Minibinder variants against an Escherichia coli PfkB family kinase

The target was a PfkB family carbohydrate kinase from Escherichia coli.

Target sequence: MREKDYIVIICSANIDVAGYSHHPLNYADSNPGKIKFTPGGVGRNIAHNLALLGKNAWLLSAVGGDFYGQSLLAQTNQSGVYVDKCLIVPGENTSSYLSLLDNTGEMLVAINDMSISDCISAEFLAQHQEFI

Starting binder: DSKRIVIIARALPDFSVLVLVIRDLESGRTATPYAVKYKDGKSVVVYVKFENKDGRPLKTETESSDDEEEIADLFQEALKEFLEYIRR

Backbone model:
Amino acid sequence: MREKDYIVIICSANIDVAGYSHHPLNYADSNPGKIKFTPGGVGRNIAHNLALLGKNAWLLSAVGGDFYGQSLLAQTNQSGVYVDKCLIVPGENTSSYLSLLDNTGEMLVAINDMSISDCISAEFLAQHQEFI
Amino acid sequence: DSKRIVIIARALPDFSVLVLVIRDLESGRTATPYAVKYKDGKSVVVYVKFENKDGRPLKTETESSDDEEEIADLFQEALKEFLEYIRR
Repeated sequence: MREKDYIVIICSANIDVAGYSHHPLNYADSNPGKIKFTPGGVGRNIAHNLALLGKNAWLLSAVGGDFYGQSLLAQTNQSGVYVDKCLIVPGENTSSYLSLLDNTGEMLVAINDMSISDCISAEFLAQHQEFI
Repeated sequence: DSKRIVIIARALPDFSVLVLVIRDLESGRTATPYAVKYKDGKSVVVYVKFENKDGRPLKTETESSDDEEEIADLFQEALKEFLEYIRR
């Protein structure tokens, strides 16, 4: 690719929240462990790696007006990805994937909330049609 | 401003299928890597479909019974392969 070319990545982006129990899980109780917050989403990860390879990558995604959305965009931008065309949706939660892992590292259950991805609509894409 | 590549990433809600559509706007070439997680829970198969702009598909499949690596890593390799493909 030539140096002035750019890549547009249209995707959902999410925060992965993983809880790791130190001990066998006690259901319906508090379990001491570690909780890790990681930026996620296949397209976001692709954009991140492209920017690390020196490519001009633009993320077109949607995040909530919450702290996690702000953090997700900031961390993605820190790698060199352009995030200023992302949709910020006040009153919606940033996409998240919550997983609970037992003391052996096996995932017991996960809950996902990807509803904000519906805001990556035909109308949103049409607003950026000349760029896309 | 020279836009060249558009990438669309999509997952089914249960994450059983992940699709990446990579299009080079200059050549019209397309790569569609997709990953299917089989119901046995232990196999991830990544398929890569390459197409020219004139509609002649060139299909490259990557299958491995021990391909249990992260789907993101496999998609990263497919993207790198596509970038080399469009340089040819």

All structures and binding changes here were computed predictions, not measurements.

The variant with binder substitutions Phe75→Ala and Arg87→Asn was predicted to bind worse than the starting design. Both positions lay in the helix. Neither design could be placed confidently on the target, so contacts offered no explanation, and the starting design remained the template.

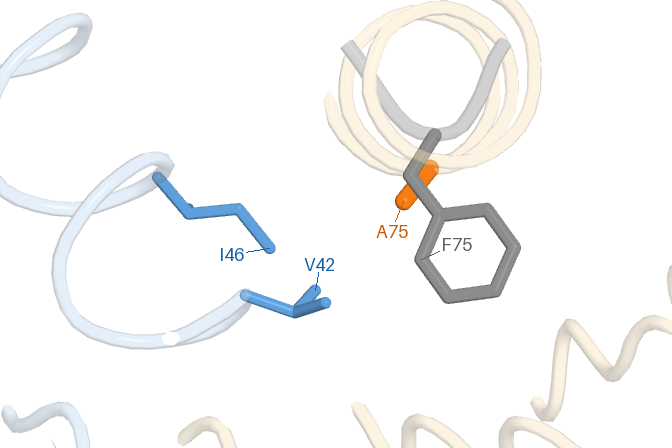
Binder Phe75→Ala is shown near target Val42 and Ile46, with the old side chain gray, the new one orange and target residues blue. Throughout, dashed lines are the polar contacts of just the one model drawn; the text follows the consensus of the predictions, so the two can differ.

For Asp66→Asn with Lys80→Met, the computed binding outlook was positive. The binder now took a defined position, with its helix residue Met80 against target Leu53 and its loop residue Asn66 making no lasting contact. A flexible, nonpolar methionine may suit leucine better than a charged lysine does, though neither substitution was tested alone. Both entered the template.

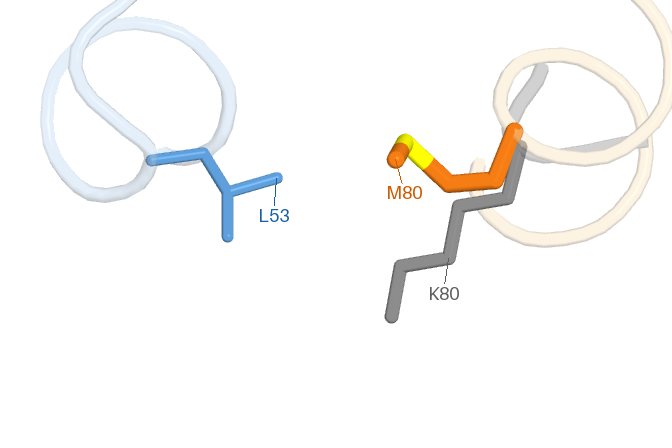
Binder Lys80→Met is shown beside target Leu53.

Predicted binding with Ser2→Asn and Met80→Val worsened sharply. In the template, binder loop residue Ser2 had shared a backbone hydrogen bond with target Tyr6, and Met80 had rested on target Leu53. The variant had no reliable placement. Valine is shorter than methionine and less suited to helices, but either substitution could have been responsible.

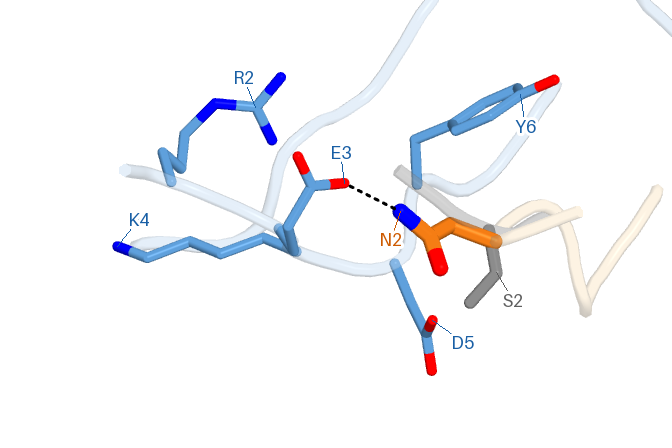
Binder Ser2→Asn appears with target residues Arg2 through Tyr6.

The Lys3→Tyr variant was expected to bind far worse. Binder Lys3, in the opening loop, had lain against target Tyr6, Val8, Phe131 and Ile132 and hydrogen-bonded to the backbone of the latter two. Tyrosine alone left the complex uncertain, perhaps because a rigid ring could not replace lysine's slender chain and amino tip.

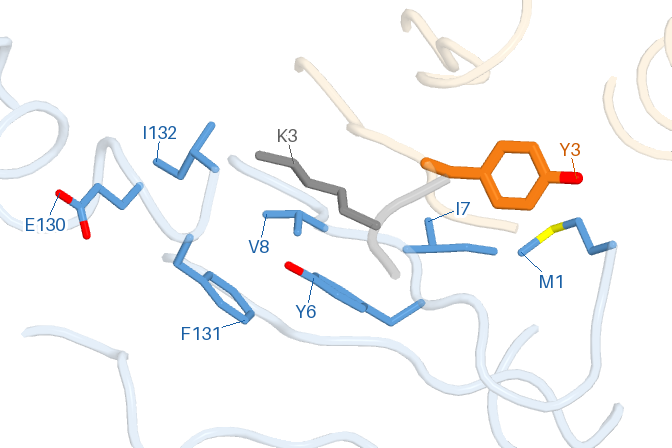
Binder Lys3→Tyr is overlaid on the template's pose near target Tyr6, Val8, Phe131 and Ile132.

For Lys3→Val with Ile7→Leu, the modelled binding outlook was strongly negative, and no clear arrangement emerged. Binder Ile7, in the first strand, had met the side chains of target Ile7 and Ile9 and paired with the backbone of target Val8 and Ile10. Leucine favors strands less than isoleucine does, although losing binder Lys3 might have been enough.

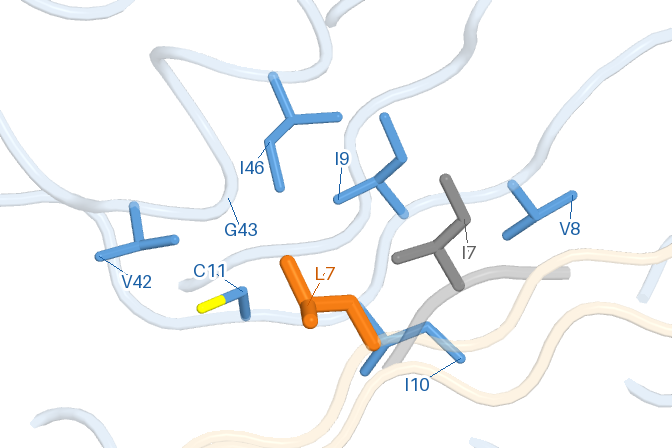
Binder Ile7→Leu is shown with target Val8, Ile9, Ile10 and Ile46.

Computed binding with Lys42→Arg and Met80→Phe worsened. Binder loop position 42 had no stable target contact with either side chain. Binder Phe80 kept the contact with target Leu53 and added target Leu50, so the contacts did not explain the decline. The template kept Lys42 and Met80.

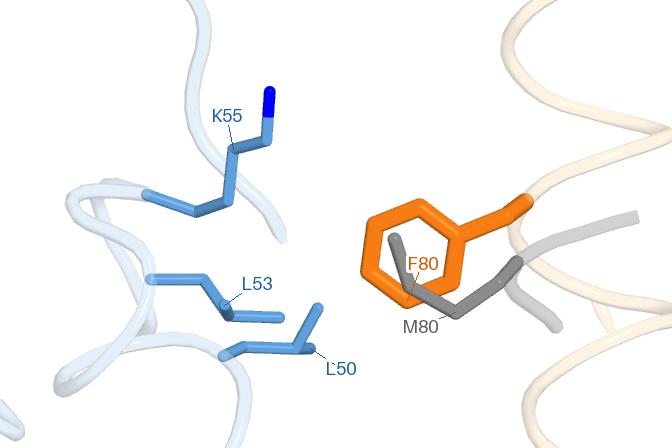
Binder Met80→Phe appears beside target Leu50, Leu53 and Lys55.

The variant combining Lys3→Glu and Ala9→Leu was predicted to bind much worse, and its position on the target was unresolved. Binder strand residue Ala9 had hydrogen-bonded through its backbone to target Ile10. Leucine may have crowded that site, while glutamate could not donate lysine's hydrogen bonds to the target backbone. The two effects were not separated.

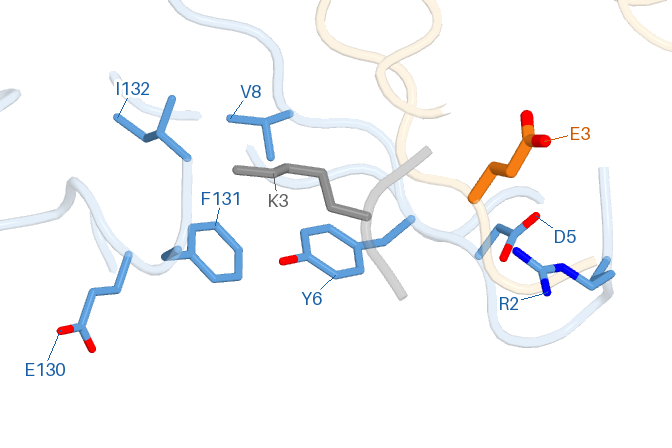
Binder Lys3→Glu is overlaid on the template's pose near target Tyr6, Glu130, Phe131 and Ile132.

For Gln76→Thr, the predicted binding outlook was positive. Binder helix residue Gln76 had touched target Ile46 and Asn49, hydrogen-bonding to the latter. Threonine gave up Ile46 but kept both interactions with Asn49. Binder Glu68 also gained packing and a hydrogen bond at the backbone of target Gly41, while approaching the like-charged target Asp16, and binder Phe15 lost target Met114. The shorter side chain may have let the helix settle more favorably. Thr76 joined the template.

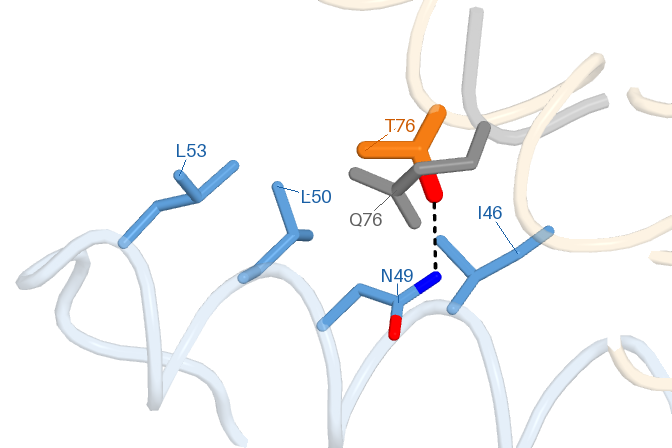
Binder Gln76→Thr is shown with target Ile46, Asn49, Leu50 and Leu53.

Modelled binding with Leu20→Ile weakened. Binder Leu20, in the second strand, had sat against target Ile46, whereas isoleucine only grazed target Val42 and Ile46. Branching closer to the backbone probably spoiled the fit. Elsewhere, binder Asp1 reached target Lys4, and binder Met80 lost target Lys55.

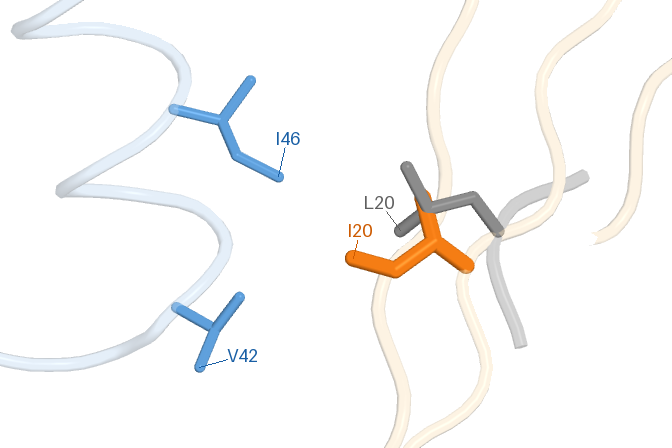
Binder Leu20→Ile appears beside target Val42 and Ile46.

The variant carrying Lys3→Phe and Ala9→Lys was expected to bind far worse and had no dependable placement. In this template, binder Lys3 only brushed target Tyr6, so its contacts explained little. Binder Ala9 still paired with target Ile10, and a long, charged lysine may have been ill suited to that nonpolar stretch. Either substitution could have contributed.

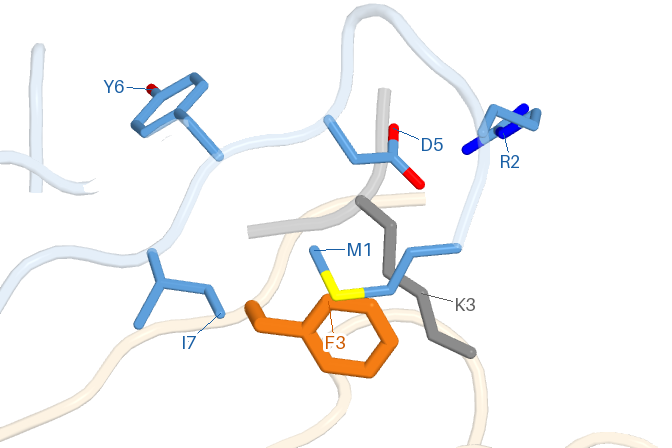
Binder Lys3→Phe is overlaid on the template's pose near target Met1, Asp5 and Tyr6.

For Asp1→Gln with Ile5→Phe, the computed binding outlook was strongly negative, with no well-defined complex. Binder Asp1 had made no persistent contact, but strand residue Ile5 had touched target Met1 and Ile7 and formed backbone hydrogen bonds with target Tyr6 and Val8. A bulky ring may have disturbed this pairing, though it was not tested alone.

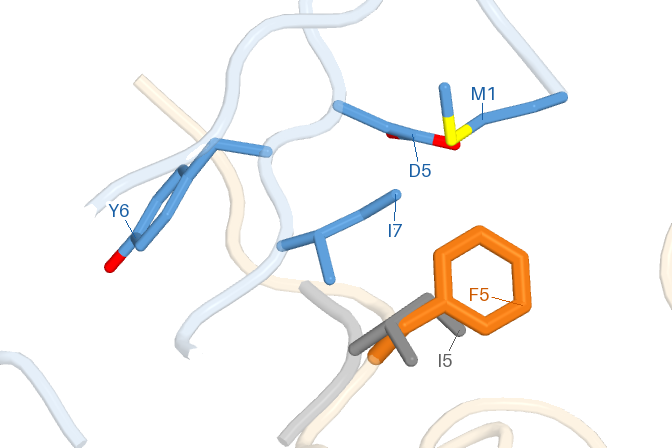
Binder Ile5→Phe is shown with target Met1, Asp5, Tyr6 and Ile7.

Predicted binding with Phe75→Arg and Leu79→Ile fell steeply, and the binder's position became uncertain. On the template's helix, Phe75 had covered target Val42 and Ile46, and Leu79 had met target Leu50. The pair put a charge and a β-branched side chain into this nonpolar face, and either could have disrupted its packing.

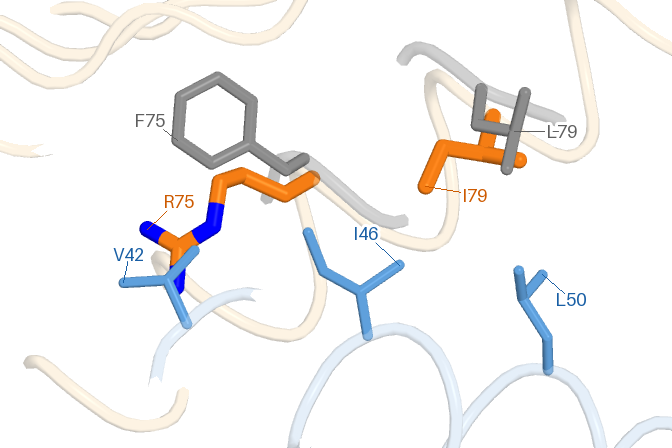
Binder Phe75→Arg and Leu79→Ile appear with target Val42, Ile46 and Leu50.

The Thr76→Asn plus Leu83→Phe variant was modelled as binding much worse. In the binder helix, Asn76 lost threonine's hydrogen bond to target Asn49 and only skimmed that residue and Ile46. Phe83 kept leucine's contact with target Met1 and added target Ile7 and Leu50. Binder Phe15 gained target Tyr97, binder Val6 lost target Ile132, and binder Glu68 left target Asp16 and lost its hydrogen bond to target Gly41. Together, the substitutions may have shifted the helix.

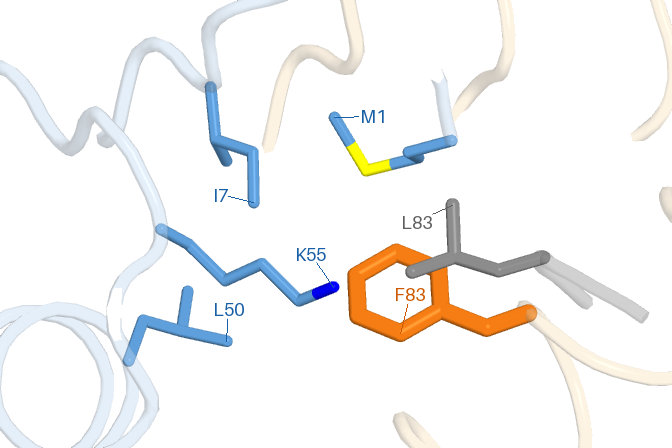
Binder Leu83→Phe is shown with target Met1, Ile7, Leu50 and Lys55.

For Asp1→Thr with Glu69→Phe, the predicted binding outlook was about neutral. Binder Thr1 made faint new contacts with target Arg2 and Lys4, and helix residue Phe69 leaned on target Asn45, which glutamate had hardly reached. These contacts with polar residues apparently added little, and the template was unchanged.

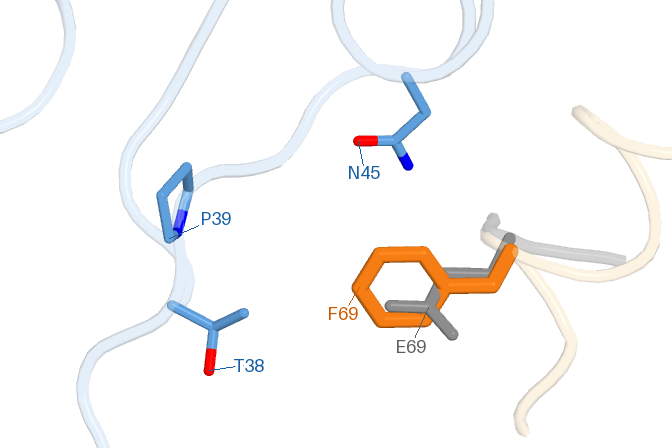
Binder Glu69→Phe appears near target Thr38, Pro39 and Asn45.

Computed binding with Arg4→Ala and Val6→Gln worsened greatly. Binder loop residue Ala4 met target Tyr6 more fully than arginine had. Strand residue Val6 had rested on target Ile132, but glutamine only grazed target Val8, Ile10 and Ile132, and binder Ile71 lost target Val42. A polar amide among nonpolar residues was one plausible cause, and the missing arginine another.

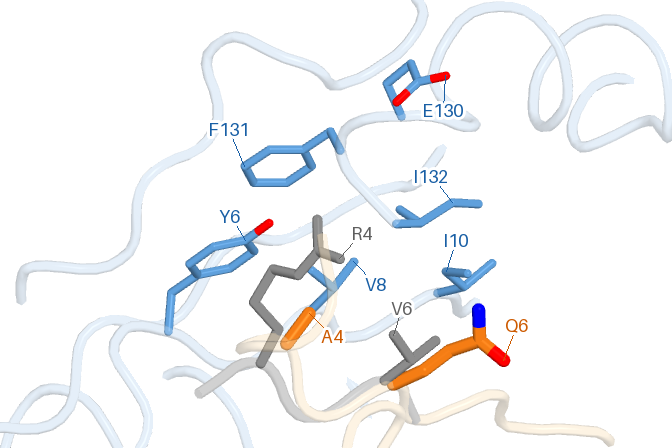
Binder Arg4→Ala and Val6→Gln are shown with target Tyr6, Val8, Ile10 and Ile132.

The variant with Ala9→Val and Arg87→Glu was predicted to bind better. Binder Val9 kept the backbone hydrogen bond to target Ile10 and added packing against target Cys11. Binder Glu87 hydrogen-bonded to the backbone of target Met1, where arginine had found no regular partner, although binder Val6 lost target Ile132. A compact, strand-favoring valine and an acceptor at the helix end may each have helped. Both were kept.

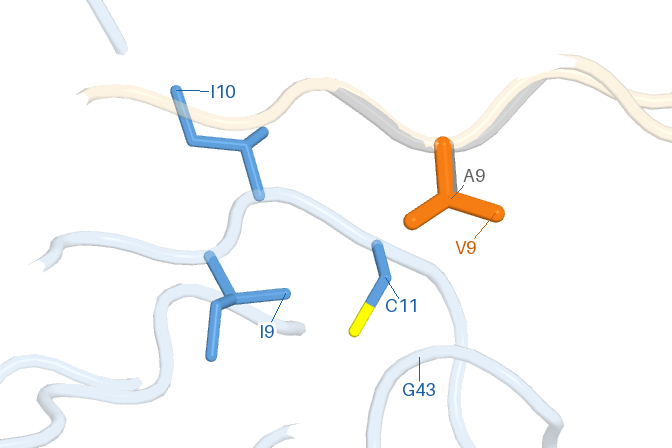
Binder Ala9→Val appears with target Ile9, Ile10, Cys11 and Gly43.

That variant was the best overall, with predicted binding far better than at the start. It carried Ala9→Val, Asp66→Asn, Gln76→Thr, Lys80→Met and Arg87→Glu.

Final binder: DSKRIVIIVRALPDFSVLVLVIRDLESGRTATPYAVKYKDGKSVVVYVKFENKDGRPLKTETESSNDEEEIADLFTEALMEFLEYIER

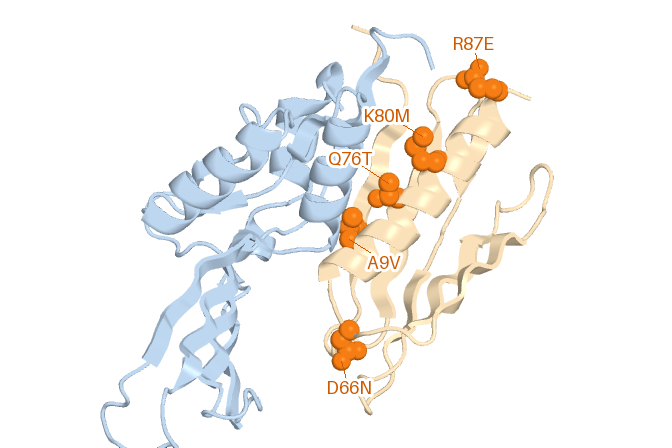
The final complex is shown with the target pale blue, the binder pale orange and side chains that differ from the start as orange spheres.

The predictions favored a binder that paired its backbone with target Tyr6, Val8 and Ile10, using a strand of β-branched, nonpolar residues from binder Ile5 to Val9. Just before that strand, they favored binder Lys3, which reached the backbone of target Phe131 and Ile132. Every variant lacking it fared far worse, though only tyrosine was tested alone. The final model also had salt bridges from binder Arg4 and Glu26 to target Asp5 and Arg2, respectively.

Over the target helix bearing Val42, Ile46, Leu50 and Leu53, the predictions favored a nonpolar surface built from binder Leu18, Leu20, Ile71, Phe75, Leu79 and Met80. The small, polar binder Thr76 suited target Asn49 and was the only gain traced to a single substitution, while binder Leu83 and Glu87 engaged target Met1. The predictions disfavored isoleucine at binder position 20. On the weaker evidence of paired substitutions, they also argued against aromatic bulk at binder positions 5, 80 and 83, long side chains at 9, valine at 80, and polar or charged side chains at 6 and 75.